The target is a CENP-V/GFA domain-containing protein: MDFSGRCACGAIRYTIAAAPIRGFQCQCSDCQRDTGSGHSSVFVFARNAVSVTGEVREIARTADSGAVKRKGFCPNCGSPIYNQPDEKPDYIGIYVGTLDDASTFKPSVVLFCSRGYDWDRLDPDIRKLPKWYSGPE

Our starting binder is a nanobody, numbered sequentially along its chain: EVQLVESGGGLVQPGGSLTLSCAASGSTSIIGAMAWYRQAPGKKRELVAGIFLNGITYYMDSVKGRFTISRDNAKNSVYLQMNSLRAEDTAVYYCAAQDKLRLSTHYWGQGTLVTVSS

Here is the predicted structure of the unmutated complex.
Amino acid sequence: MDFSGRCACGAIRYTIAAAPIRGFQCQCSDCQRDTGSGHSSVFVFARNAVSVTGEVREIARTADSGAVKRKGFCPNCGSPIYNQPDEKPDYIGIYVGTLDDASTFKPSVVLFCSRGYDWDRLDPDIRKLPKWYSGPE
Amino acid sequence: EVQLVESGGGLVQPGGSLTLSCAASGSTSIIGAMAWYRQAPGKKRELVAGIFLNGITYYMDSVKGRFTISRDNAKNSVYLQMNSLRAEDTAVYYCAAQDKLRLSTHYWGQGTLVTVSS
Repeated sequence: MDFSGRCACGAIRYTIAAAPIRGFQCQCSDCQRDTGSGHSSVFVFARNAVSVTGEVREIARTADSGAVKRKGFCPNCGSPIYNQPDEKPDYIGIYVGTLDDASTFKPSVVLFCSRGYDWDRLDPDIRKLPKWYSGPE
Repeated sequence: EVQLVESGGGLVQPGGSLTLSCAASGSTSIIGAMAWYRQAPGKKRELVAGIFLNGITYYMDSVKGRFTISRDNAKNSVYLQMNSLRAEDTAVYYCAAQDKLRLSTHYWGQGTLVTVSS
């Protein structure tokens, strides 16, 4: 299964030559601010399956755990593209709103559901965790 | 540690053609996508065309149908065939290679001047 995507203006584009390892949604405050929404929606891929063109810009952020995460975005239009934790260099999270076709996205879990707002109504059948789980990212 | 060298620029009349070439050397195993950018005087550098390792290409709207990007992975080279050139295509053209291990890291050539003038 192959994926492709881009930022809003098209200056950043990517291809992915693998199936996603997993998909999740996250309602933590950082994800809300990073997306301007009530949550993020993320596919996780093997890093070596992702190819990116264009002058993507990164900002490093330190998570509560002390791990550094790199957020890649388009400096021309601002679209967030990916999030990559330095301690997990073999993995990369792709914001699914940048996919050319996100129709196969079916998140297995909603993380930090205790921080979600009532107006941000997510699928009630998806597993909800109050905080982060102990997996990758 | 990746070096890029462009060639093929020059003076051409409107409607004419040029082929730009870019050869990579050094640590070429880390090269992912490659692209051509251009910068006209007084303007920001803009993406012209790009090509992924797997051969998928993309183009800016203003050059689509007139320019063709291609790559030869065995020679670590990328090419830009420019047809139906217009005065607004006048710019310094830069070859760029994206580091596939560090997605925000890019390697740049020195540029080659293309002048389209009647």

The structures and outcomes we discuss are all computational predictions, not measurements.

## Trial 1: F52R and L103F

For the binder carrying F52R and L103F, predicted association is strongly disfavored relative to the starting design, our running best. The binder's F52, in CDR2, lies across two target strands, at R13 to T15 and S51 to T53. Its L103, in CDR3, rests against the target's R47, V52 and Y82. The variant cannot be placed reliably. A flexible, charged arginine may be a poor substitute for a flat ring, or phenylalanine may crowd position 103. We keep neither swap.

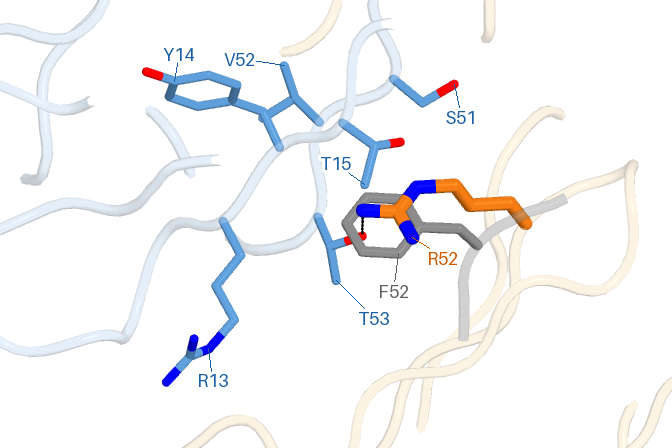
Here is F52R by the target's R13 to T15 and S51 to T53, with the old side chain gray, the new one orange and target residues blue. Each close-up shows one of several predicted models, with close polar atoms joined by dashes; a bond that most other predictions lack is treated as absent in the text.

## Trial 2: A33P and L103I

Within the binder, A33P and L103I leave predicted affinity about the same. Proline, in CDR1, touches the target's T53 as alanine does. Isoleucine keeps leucine's partners and also reaches the target's V56. Elsewhere, some hydrogen bonds shift and the binder's F52 loses contact with the target's V52. These nonpolar replacements seem tolerated together, but we stay with the starting design.

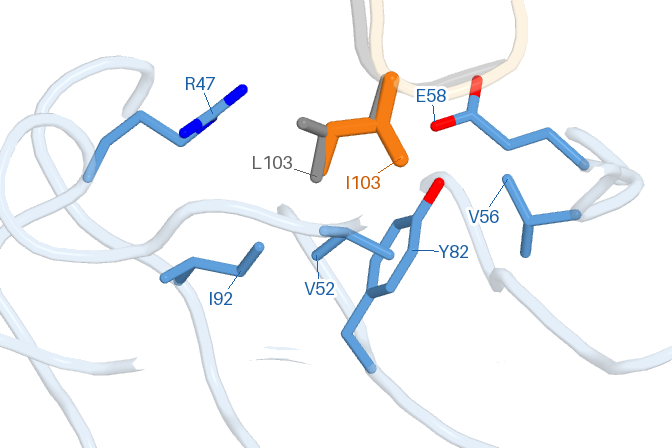
We see L103I among the target's R47, V52, V56 and Y82.

## Trial 3: F52Y and Y58N

With F52Y and Y58N, this binder is predicted to bind more tightly. Tyrosine 52 keeps a ring across the target's strands and adds hydrogen bonds to T53 and the backbone of R13. The smaller asparagine at 58, also in CDR2, still touches the target's R13 and hydrogen-bonds to T53. The binder's framework joins in, with Y37 bonding to the target's G54 backbone and L47 meeting the target's T53, although the binder's A33 draws away.

A ring with a hydroxyl plausibly suits this partly polar surface, but we cannot separate the swaps. Both enter the running best.

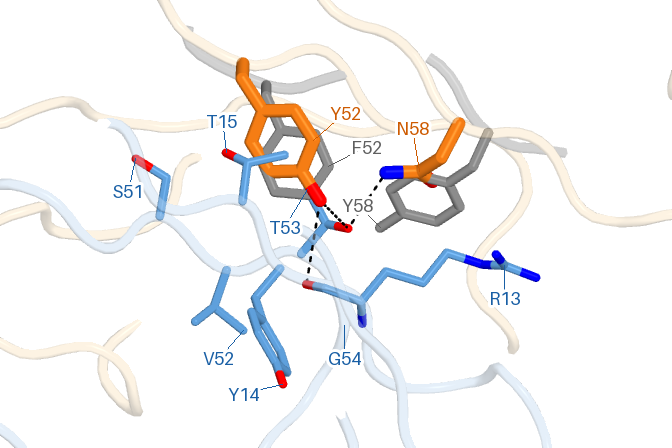
F52Y and Y58N appear with the target's R13 to T15 and S51 to G54.

## Trial 4: H106F

Given H106F, we would expect greatly diminished binding. The binder's H106, in CDR3, hydrogen-bonds to the backbone of G54 and leans on E55, both in a target loop. With phenylalanine, no dependable bound arrangement emerges. Its larger, nonpolar ring may fit poorly against that loop, and the running best stands.

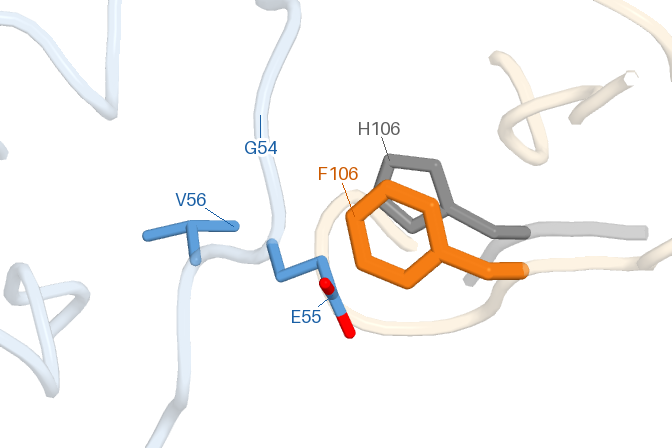
This is H106F beside the target's G54, E55 and V56.

## Trial 5: L101P and R102F

For the binder carrying L101P and R102F, modelled association is heavily disfavored. Both original CDR3 residues only graze the target's helical R47, and the variant's placement is uncertain, so contacts explain little. Proline restricts the backbone and phenylalanine replaces a charge with a greasy ring, so either might reshape the loop. We drop both.

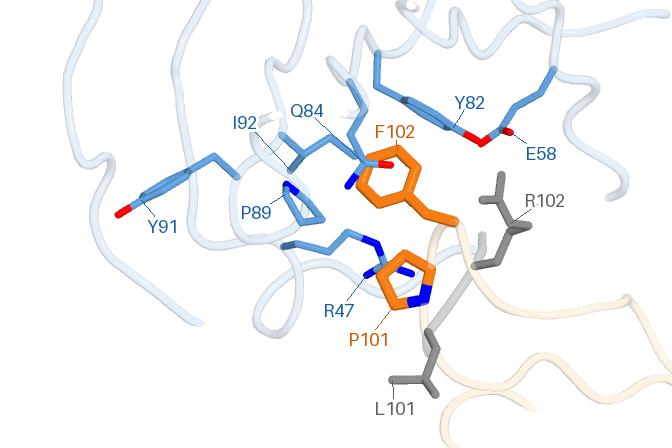
L101P and R102F are laid onto the earlier design's pose, near target residues including R47, E58 and Y82.

## Trial 6: L103I and S104G

Within the binder, L103I and S104G sharply decrease predicted affinity. In the running best, L103 meets the target's V52 and Y82, while S104 sits against the target's V56 and E58. The variant gives no trustworthy complex. Since L103I is tolerated in trial 2, we might suspect that glycine loosens CDR3, though it is not tested alone. Neither swap stays.

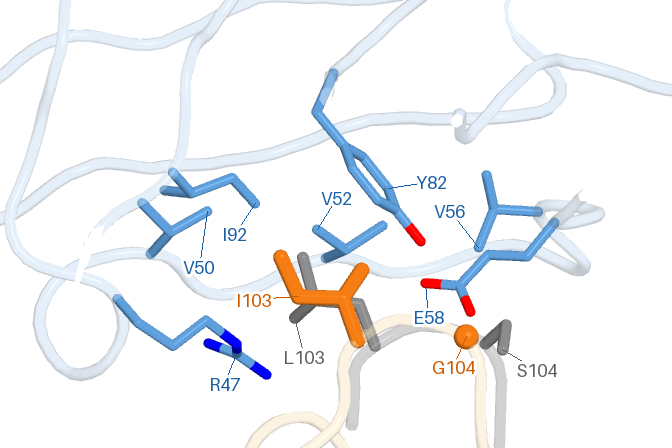
We see L103I and S104G with the target's V52, V56, E58 and Y82.

## Trial 7: A33H and H106N

As for A33H with H106N, this binder is predicted to bind far more loosely, and we set it aside. The binder's A33 only brushes the target's V52 and T53, while its H106 bonds to the target's G54 backbone. We have no reliable new contacts to inspect. Histidine may be too bulky at 33, or asparagine may not reach the target loop from 106.

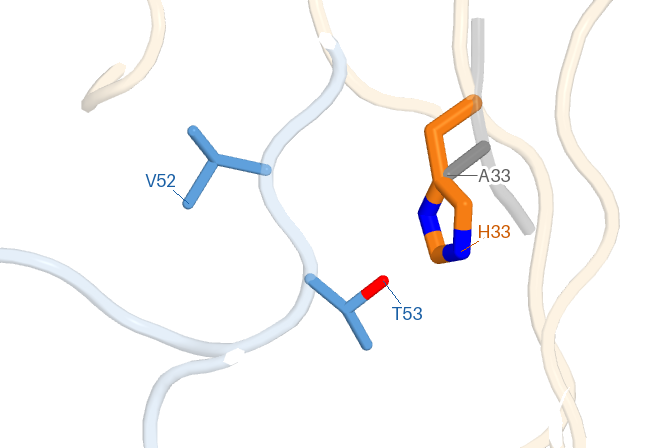
A33H is shown next to the target's V52 and T53.

## Trial 8: I56N and N58D

Given I56N and N58D, expected binding is essentially unaltered. Binder position 56 stays at the fringe of the target's T15. Aspartate 58 remains against the target's R13, with no salt bridge evident despite their opposite charges, and loses the hydrogen bond to T53. The binder's Y52 also loses its bond to the target's R13 backbone, while its L53 and N54 gain bonds to the target's S51 and D2, respectively. Gains and losses may cancel, and the running best is unchanged.

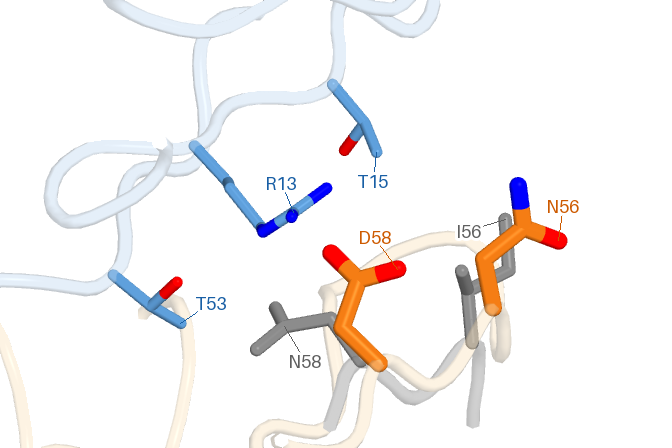
Here are I56N and N58D with the target's R13, T15 and T53.

## Trial 9: L101E and S104Y

For the binder carrying L101E and S104Y, computed association is much less favorable than for the running best. Glutamate near the target's R47 sounds attractive, but the original leucine makes only glancing contact there, and the variant finds no convincing placement. Tyrosine may be too large for serine's spot against the target's V56 and E58. Either swap could be responsible, and we keep neither.

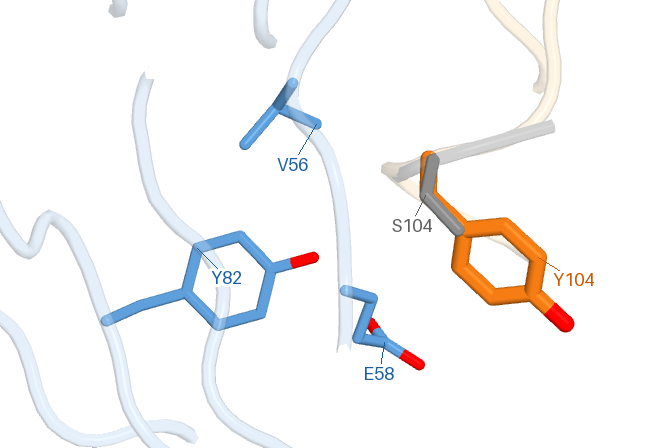
This is S104Y near the target's V56, E58 and Y82.

## Trial 10: M34I

Within the binder, M34I increases predicted affinity. Neither side chain at this CDR1 position makes sustained contact with the target, but the neighboring binder residue A35 now meets the target's T53. Position 34 typically points into a nanobody's core, so a branched isoleucine may subtly adjust the binding face from behind. We carry M34I forward.

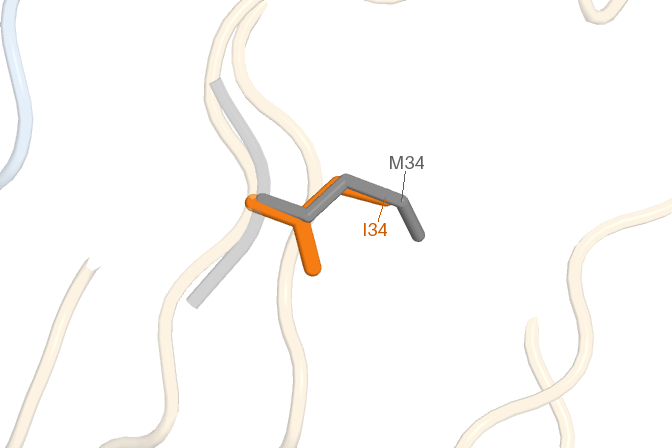
M34I appears with no target residue close enough to be drawn.

## Trial 11: Y52T

With Y52T, this binder is predicted to hold the target far more loosely. In the running best, tyrosine covers the target's Y14, T15 and S51 to T53, and hydrogen-bonds to the backbone of R13 and Y14. With threonine, the binding geometry is unresolved. It keeps a hydroxyl but is much shorter, suggesting that the ring's reach and breadth matter. Tyrosine stays.

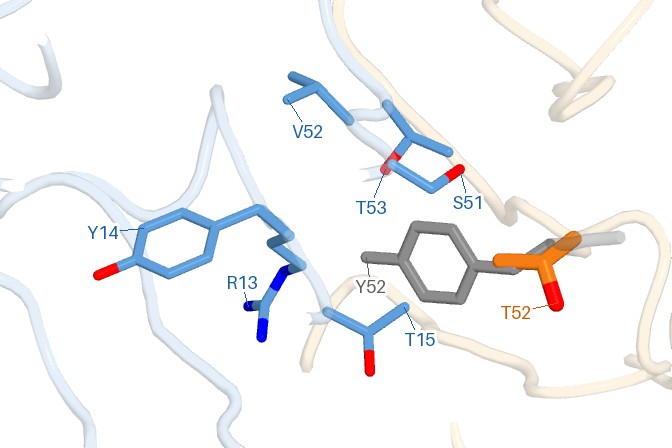
Y52T is laid onto the earlier design's pose, beside the target's R13 to T15 and S51 to T53.

## Trial 12: H106Y

Given H106Y, the model would expect much weaker binding. Tyrosine keeps the hydrogen bond to the target's G54 backbone, adds one to the V56 backbone and lies against G54 and E55. Meanwhile, the binder's S104 loses contact with the target's V56. These contacts do not readily explain so large a drop, but alongside H106F, it suggests that a six-membered ring fits badly here. We discard the swap.

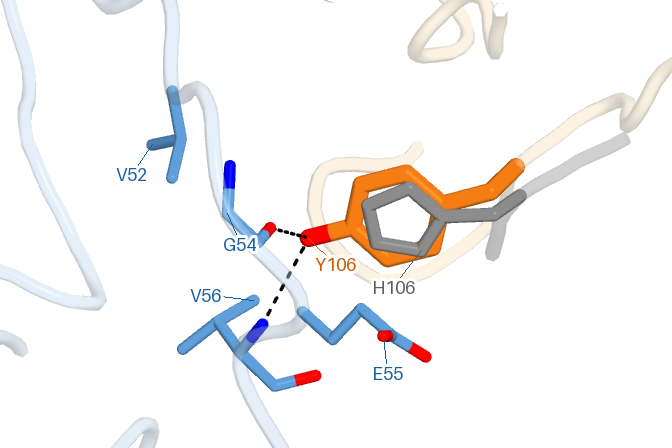
We see H106Y with the target's V52, G54, E55 and V56.

## Trial 13: Q98N and H106I

For the binder carrying Q98N and H106I, predicted association is favored over the running best. Isoleucine gives up histidine's hydrogen bond to the target's G54 backbone and rests against E55. Also in CDR3, the shorter amide at 98 stays against the target's V52 but moves its hydrogen bond from the backbone of V52 to that of G54. Other contacts shift in both directions.

It looks as though N98 takes over the polar job, letting 106 simply provide a close fit. Neither swap is tested alone, and we carry them forward as a pair.

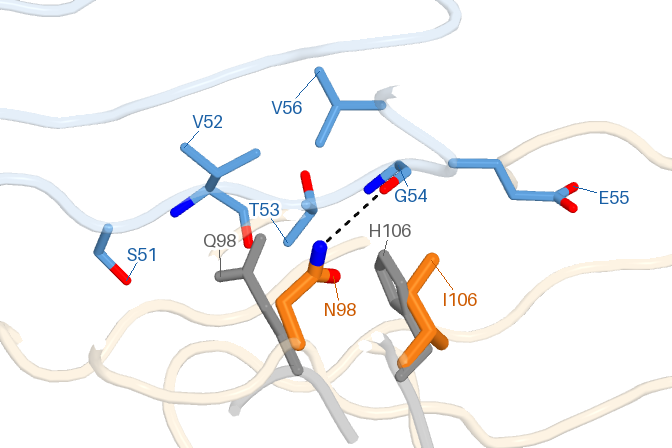
Q98N and H106I are shown along the target's S51 to V56.

## Trial 14: L101D and L103I

Within the binder, L101D and L103I greatly decrease computed affinity. The binder's L101 now hydrogen-bonds through its backbone to the target's R47, whereas aspartate hardly reaches that arginine despite its complementary charge. The binder's K100 backbone makes the bond instead. I103 keeps the target's V52 and Y82 and adds R47 and V56, while the binder's S104 loses that same V56. Trial 2 makes aspartate the likelier culprit, perhaps through altered loop shape, but the background has changed since then. We keep neither.

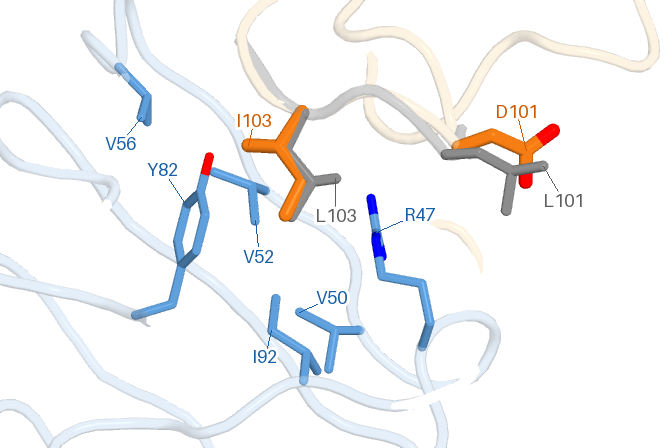
Here are L101D and L103I with the target's R47, V52, V56 and Y82.

## Trial 15: L101Y and S104L

With L101Y and S104L, this binder is predicted to bind more loosely. Tyrosine preserves the backbone hydrogen bond to the target's R47, and leucine touches the target's R57 as well as V56 and E58. The binder's N58 and Y59 even gain hydrogen bonds to the target. The contacts do not explain the loss, though a greasy side chain beside charged residues could carry a cost. The running best stands.

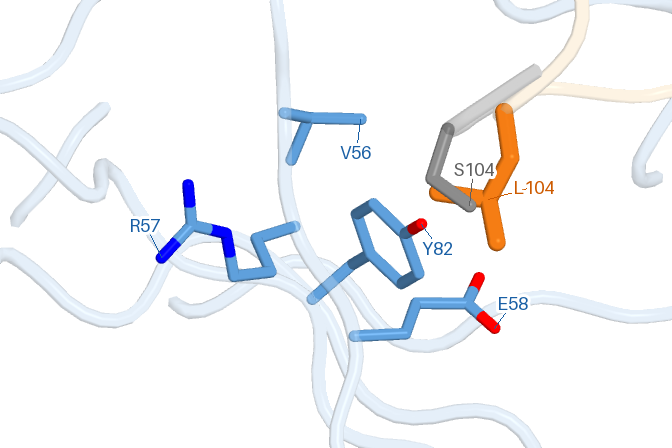
This is S104L by the target's V56, R57, E58 and Y82.

## What this target wants

Our overall best design carries M34I, F52Y, Y58N, Q98N and H106I. Its interface is confidently modelled, and its predicted binding is far better than the starting design's.

Its sequence is: EVQLVESGGGLVQPGGSLTLSCAASGSTSIIGAIAWYRQAPGKKRELVAGIYLNGITNYMDSVKGRFTISRDNAKNSVYLQMNSLRAEDTAVYYCAANDKLRLSTIYWGQGTLVTVSS

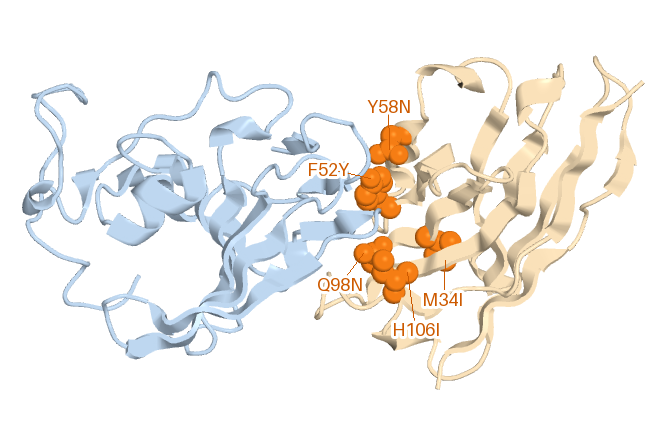
The whole final complex shows the target in pale blue, the binder in pale orange and side chains that differ from the start as orange spheres.

The predictions favor a binder that covers the target's strands at R13 to T15 and S51 to T53, and hydrogen-bonds to the loop that follows. On the binder, that means a broad ring with a hydroxyl at 52, accompanied by asparagine at 58, and isoleucine at 34 behind the interface. It also means a short amide at 98, bonding to the target's G54 backbone, paired with a branched aliphatic residue at 106.

The favored CDR3 keeps a medium-sized nonpolar side chain at 103 against the target's V52 and Y82, a small serine at 104, and leucine at 101, whose backbone reaches the target's R47. The binder's framework contributes too, though no swap tests it: Y37 bonds to the target's G54, R45 forms a salt bridge with the target's E55, and W108 lies against that same glutamate.

The predictions argue against removing the ring at binder position 52 or putting phenylalanine or tyrosine at 106. They also disfavor every variant changed at 101 or 104, although those swaps always come in pairs. Added contacts or a nearby opposite charge are not enough on their own to improve predicted binding.